# Mutating a nanobody against ribosomal protein bS20

The target is bS20, a protein of the small ribosomal subunit, from a PVC-group bacterium. The site is a largely helical surface, rich in alanine and flanked by charged residues.

Target sequence: MPNIKSAEKRARQSIKRRANNRAVLSKVSTQRRKAFEGVVKGADPAAAAKVMAEYVSTLDKAAKRGIIKRNTADRRKARMAQRLASISQ

Starting nanobody: QVQLVESGGGLVQAGGSLRLSCAASGSSFILEMMGWYRQAPGKQRDFLAVILSNGNADYADSVKGRFTISRDNAKNTAYLQMNSLKVEDTAVYYCAAFVNLPLFIFYWGQGTQVTVSS

Here is the predicted structure of the unmutated complex.
Amino acid sequence: MPNIKSAEKRARQSIKRRANNRAVLSKVSTQRRKAFEGVVKGADPAAAAKVMAEYVSTLDKAAKRGIIKRNTADRRKARMAQRLASISQ
Amino acid sequence: QVQLVESGGGLVQAGGSLRLSCAASGSSFILEMMGWYRQAPGKQRDFLAVILSNGNADYADSVKGRFTISRDNAKNTAYLQMNSLKVEDTAVYYCAAFVNLPLFIFYWGQGTQVTVSS
Repeated sequence: MPNIKSAEKRARQSIKRRANNRAVLSKVSTQRRKAFEGVVKGADPAAAAKVMAEYVSTLDKAAKRGIIKRNTADRRKARMAQRLASISQ
Repeated sequence: QVQLVESGGGLVQAGGSLRLSCAASGSSFILEMMGWYRQAPGKQRDFLAVILSNGNADYADSVKGRFTISRDNAKNTAYLQMNSLKVEDTAVYYCAAFVNLPLFIFYWGQGTQVTVSS
């Protein structure tokens, strides 16, 4: 019976880990859209700076956990920073 | 507060090379990103290249293969190696630095003139 309880514990931990990963990916997608709209469509540089900071933090946390690749996070940060700088001339 | 000082600009013949430097000083030893932009008279400031603290870089399509961005984290300095220069590369070149404190804030340098003569 110990092996069954250990397998049940591992299954619960796997389900929780997958749900957390999906939640992180969903937050990345939401924050990317918020940053894109705030940077590209927004007129307020301070608001754009705030949404950009949230997006960068979300990307960095996801990459640190291995949920997205570091190169993906880095490219997304670089592209959004480029857009932010273009509106802040 | 972060101050950026560009150097290395000047007059160069078409086909030539130039290396720009941007030294950051003030408060931050490791900047999230450093980048290079340029502005020709009467035009908007255009993105050229950006480099992250880990060395990952991205480039505008117009300068890929000719320009290389690099950085020295110990000196808090970014570089732009510009090869095969063309007259249309004539502009004021600006360094940018990006920090992610509570807000994602960027700073501009004062700019350095690059003039490419035919």

All structures and binding changes here are computed, not measured in the lab. Numbering runs sequentially along each chain and follows no antibody scheme.

At the start, the nanobody's CDR1 sits near target K77, CDR2 makes polar contacts around target D74, and CDR3 lies across target A53 and L84. Its framework meets target Q82, A85 and Q89. Each design is made from the baseline, meaning the best design so far.

## P102L and F104W

With these CDR3 mutations, the nanobody is predicted to bind far worse. Binder P102 only grazes target A53, but F104 lies against target M52, A53, V56, A81 and L84. Tryptophan may fit poorly there, although the variant cannot be placed reliably and either mutation could be responsible. The starting design remains the baseline.

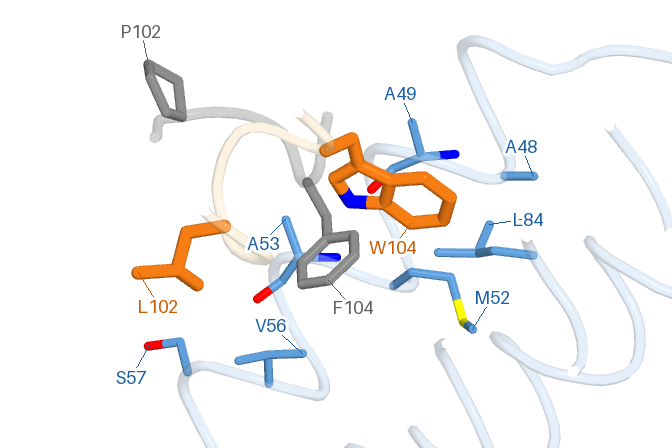
F104W and P102L near target A53, V56 and L84, with old side chains gray, new ones orange and target residues blue. Throughout, dashed lines are the polar contacts of just the one model drawn; the discussion ignores those that don't recur across predictions.

## E32D, M33F, N56R and I105N

Relative to the baseline, this set binds better in the calculations and is carried forward. In CDR1, D32 keeps the salt bridge to target K77, while F33 retains target A81 and exchanges K77 and A78 for L84, a natural partner for an aromatic ring. In CDR2, R56 hydrogen-bonds to target N71 but only rests against D74, and in CDR3, N105 brushes target A49. The whole nanobody shifts, and no single mutation can take the credit.

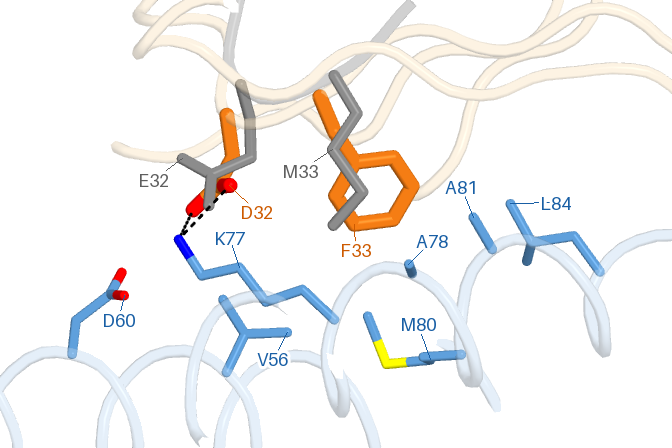
M33F and E32D beside target D60, K77, A81 and L84.

## D58M and N100S

The calculations indicate that this pair favors complex formation, so it joins the baseline. CDR2's D58 by now only skims target A78, whereas methionine settles against it, plausibly a better match for a methyl group. CDR3 position 100 has no persistent contact before or after, though an indirect effect is possible.

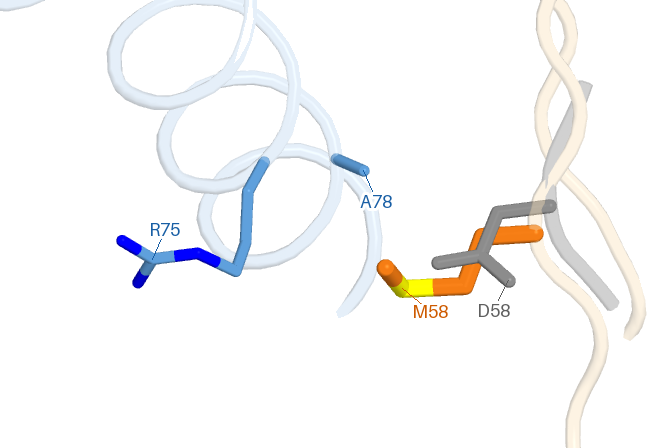
D58M beside target R75 and A78.

## F33M and R56Q

This variant is predicted to perform far worse than the baseline and is dropped. Binder F33 here touches target V56 and A81, while methionine meets K77 instead. Binder Q56 scarcely reaches target D74, where arginine rested, and binder F106 loses target M52 and A53. Looser packing is a likely cause.

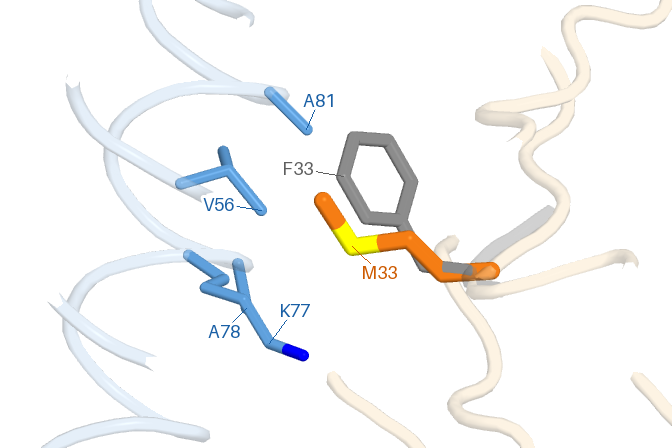
F33M among target V56, K77, A78 and A81.

## L52I and F104G

According to the prediction, this variant binds worse, so the baseline stands. In CDR2, I52 keeps target D74 but loses K77, and binder D32 also loses its salt bridge to that lysine. Glycine at binder 104 removes the ring that now lies on target S57 and may loosen the loop.

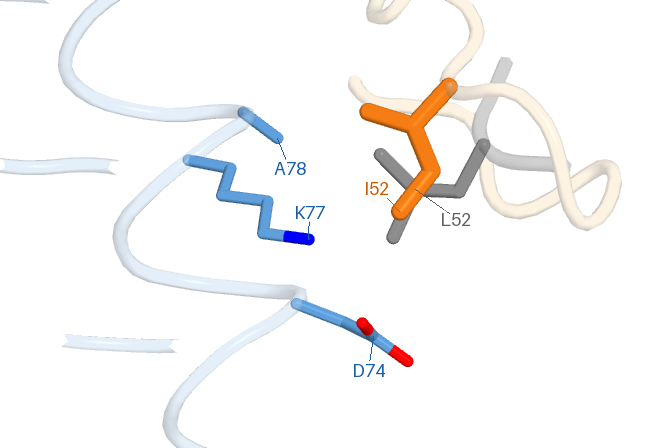
L52I beside target D74, K77 and A78.

## F33L, V50Y, L52W and R56F

If these mutations are made, binding is expected to be far worse, and none is kept. Binder F33 and V50 share target A81, while binder L52 and R56 lean on target D74. The new aromatics may overcrowd CDR2 against the helix, but there is no trustworthy complex to inspect.

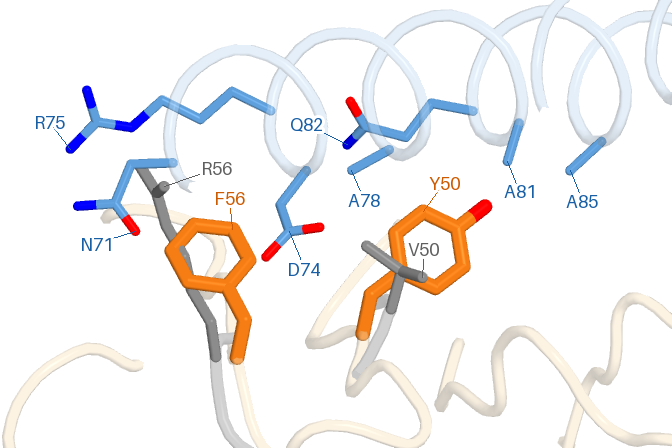
R56F and V50Y near target D74, A78 and A81.

## D32S, N54S, F98V and F104Y

Compared with the baseline, this design binds about equally well in the prediction and is not adopted. Binder S32 gives up the salt bridge to target K77 but also removes a negative charge near target D60. Binder S54 preserves the hydrogen bond to target D74, V98 keeps target V56 while losing A53, and Y104 gains a hydrogen bond to target D60. Gains and losses may cancel.

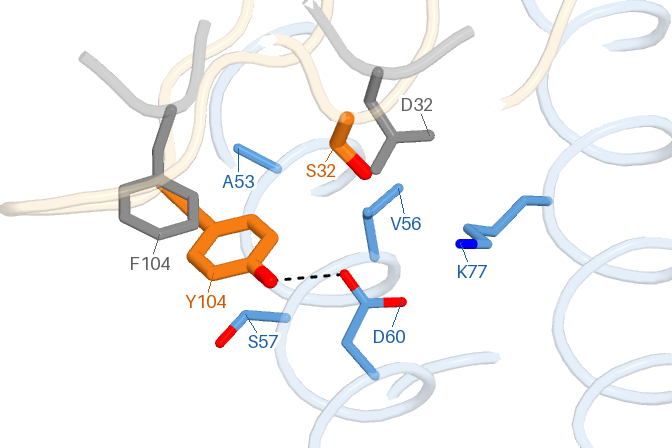
F104Y and D32S near target S57, D60 and K77.

## N54S, A57I, F104R and F106L

The calculations show this combination favoring the complex, and it becomes the baseline. Binder R104 keeps target S57, adds A53 and forms a salt bridge with D60, which phenylalanine cannot do. Binder L106 retains only target L84 from a broader patch, S54 still hydrogen-bonds to target D74, and position 57 stays off the interface. The charge pair is an attractive explanation, but binder F33 also gains target M80 and L84.

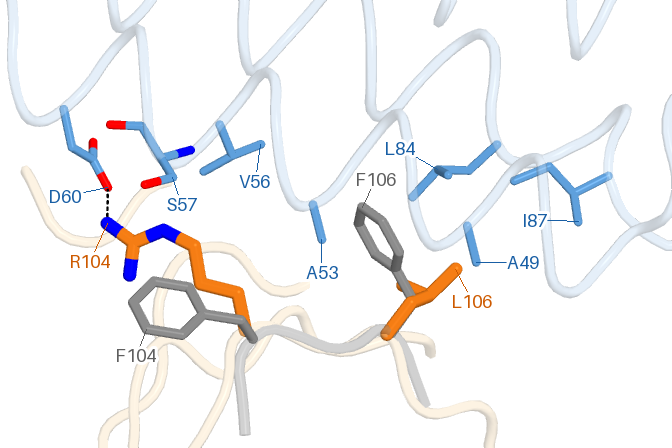
F106L and F104R near target A53, S57, D60 and L84.

## D32G, V50L, L52E and R104N

This variant's computed performance falls far below the baseline, and it is discarded. The mutations remove binder D32 and R104, the salt-bridge partners of target K77 and D60. They also enlarge binder V50 against target A78 and A81 and put an acid where binder L52 meets target D74. Poor charge matching is plausible, though no dependable placement emerges.

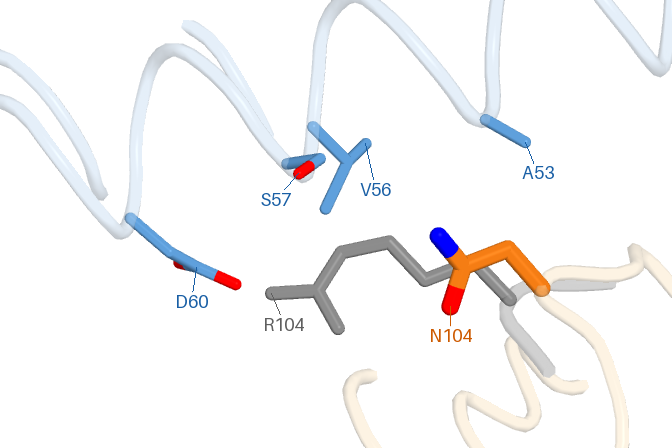
R104N laid onto the earlier design's pose, near target S57 and D60.

## F33L and R104Q

The prediction has this pair binding worse than the baseline, which stays. Binder L33 holds target A81 but no longer reaches M80 or L84. Binder Q104 hydrogen-bonds to target S57 but, being neutral, loses the salt bridge to D60. Either loss could matter.

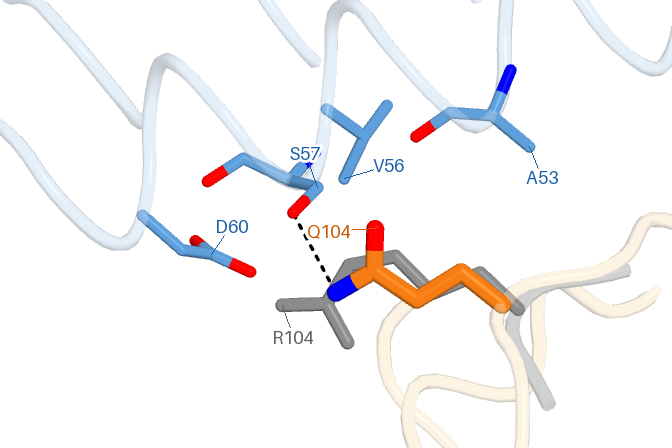
R104Q beside target A53, V56, S57 and D60.

## F33M, R104K, N105F and L106F

With these mutations, the nanobody is expected to bind about as well, leaving the baseline unchanged. Binder M33 trades target M80 and L84 for V56 and K77. Binder K104 hydrogen-bonds to target S57 but misses D60 and approaches the positively charged K61. Meanwhile, binder F105 grazes the target and F106 spreads over target M52, A53, V56 and L84, which may compensate.

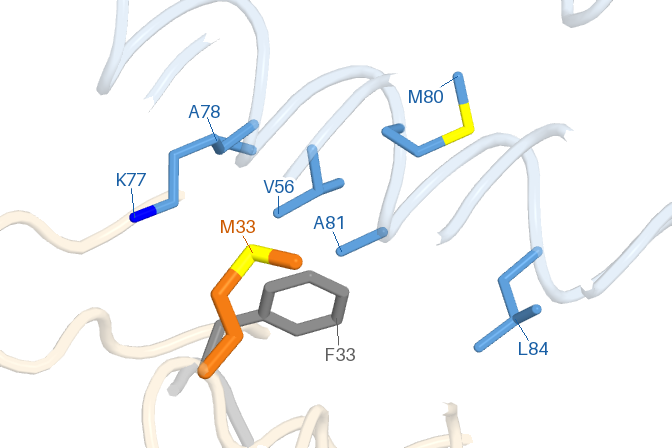
F33M among target V56, K77, M80, A81 and L84.

## L52E and L106Y

Against the baseline, this pair is modelled to bind far worse and is set aside. Binder L52 contacts target D74, which could repel glutamate, and binder L106 contacts target L84, a poor partner for a tyrosine hydroxyl. Both ideas are inferences, since the variant's position is uncertain.

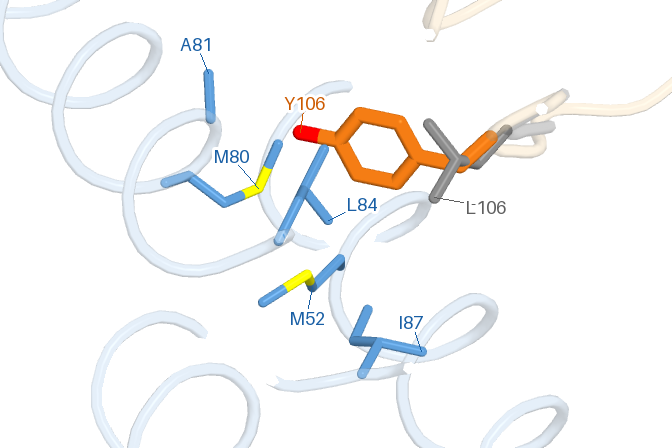
L106Y laid onto the earlier design's pose, near target M52, L84 and I87.

## D32P, F98W, R104K and L106F

The calculations indicate that this set strongly disfavors the complex, and it is not retained. Proline removes binder D32's salt bridge to target K77, and tryptophan adds bulk where binder F98 meets target A53 and V56. Binder K104 and F106 were tolerated in another combination, so suspicion falls on P32 and W98, without a reliable structure to confirm it.

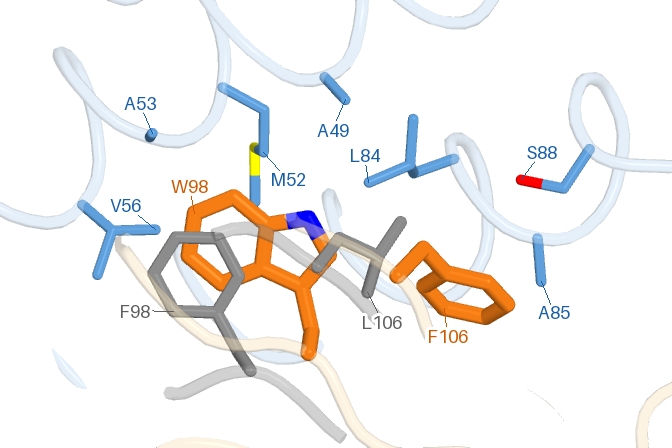
F98W and L106F near target M52, A53, V56 and L84.

## F33M, L52Y, F98W and R104Q

In the prediction, this variant performs far worse, and the baseline holds. It alters binder F33's packing around target A81, enlarges the side chains facing target D74 and V56, and removes the charge paired with target D60. No credible arrangement is found, so the causes remain unresolved.

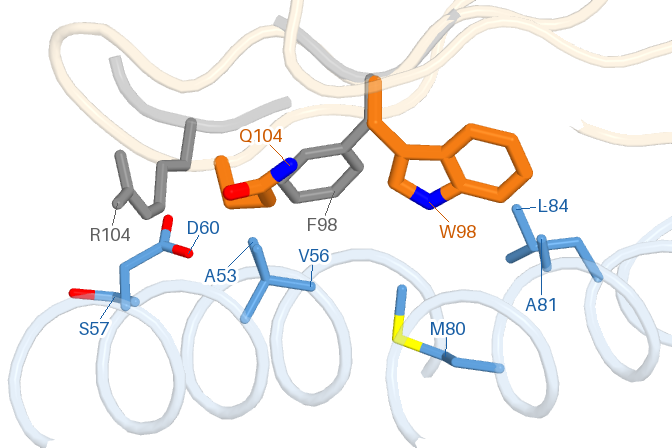
R104Q and F98W laid onto the earlier design's pose, near target A53, V56 and D60.

## D32G, F98H, R104V and L106P

According to the prediction, this design binds far worse, and it too is dropped. Binder G32 and V104 cannot form the salt bridges to target K77 and D60, H98 brings polarity toward target A53 and V56, and proline may distort CDR3 near target L84. The new contacts are too uncertain to describe.

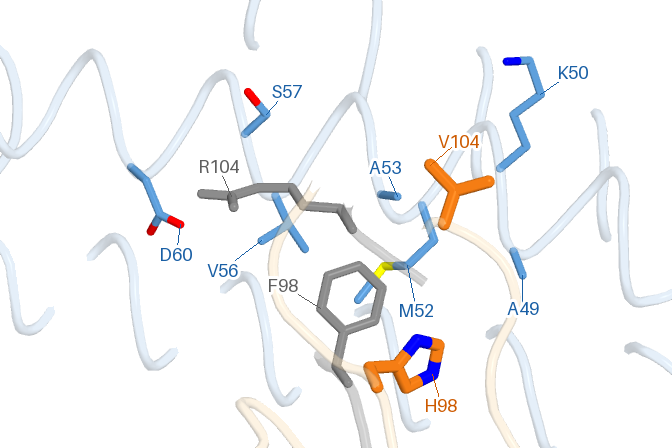
R104V and F98H near target A53, V56, S57 and D60.

## M58D and P102S

If this pair is introduced, the nanobody is predicted to bind better, and both mutations are kept. Binder D58 retains target A78 but loses Q82, and position 102 has no lasting contact either way. Elsewhere, binder F98 gains target M52 and M80, and S100 gains target A53, while D32 loses its salt bridge to target K77. A resettled CDR3 may explain the gain. The return to aspartate also cautions against crediting methionine for the earlier improvement.

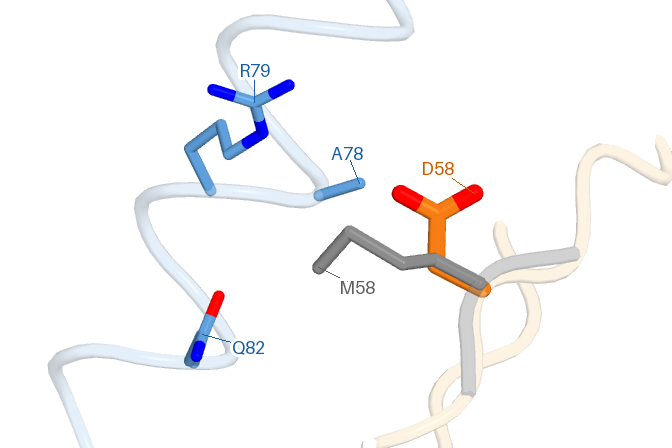
M58D beside target A78, R79 and Q82.

## The resulting design and what bS20 asks of a binder

This last baseline is the best design overall, predicted to bind far better than the start and with a confidently modelled interface. It carries E32D, M33F, N54S, N56R, A57I, N100S, P102S, F104R, I105N and F106L.

Final sequence: QVQLVESGGGLVQAGGSLRLSCAASGSSFILDFMGWYRQAPGKQRDFLAVILSSGRIDYADSVKGRFTISRDNAKNTAYLQMNSLKVEDTAVYYCAAFVSLSLRNLYWGQGTQVTVSS

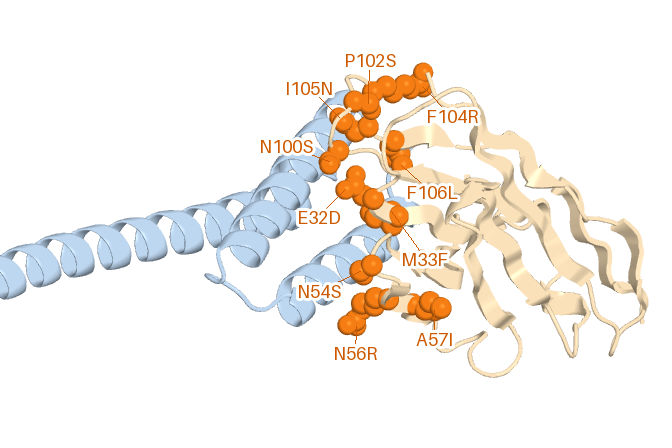
The whole final complex, with the target pale blue, the binder pale orange and side chains that differ from the start as orange spheres.

The predictions favor hydrophobic coverage of the helical face. Binder F33 covers target M80, A81 and L84, binder F98 covers target M52, A53, V56 and M80, and binder L106 meets target L84 and I87. The unchanged framework residues Y37, R45, F47 and W108 extend this surface from target A81 to Q89.

In CDR2, they favor a compact V50 against the target's alanines, L52 and R56 against target D74, and a small hydrogen-bonding residue at 54. Arginine is favored at binder 104 and aspartate at 32, although neither salt bridge appears in the final interface, and designs with Y104, K104 or S32 can hold level.

The predictions argue against glutamate at binder 52, large aromatics at 50 or 52, tryptophan at 98 or 104, leucine at 33, and glycine or proline at the loop contacts where they were tried. Because every design changes several residues, these preferences are inferred from combinations.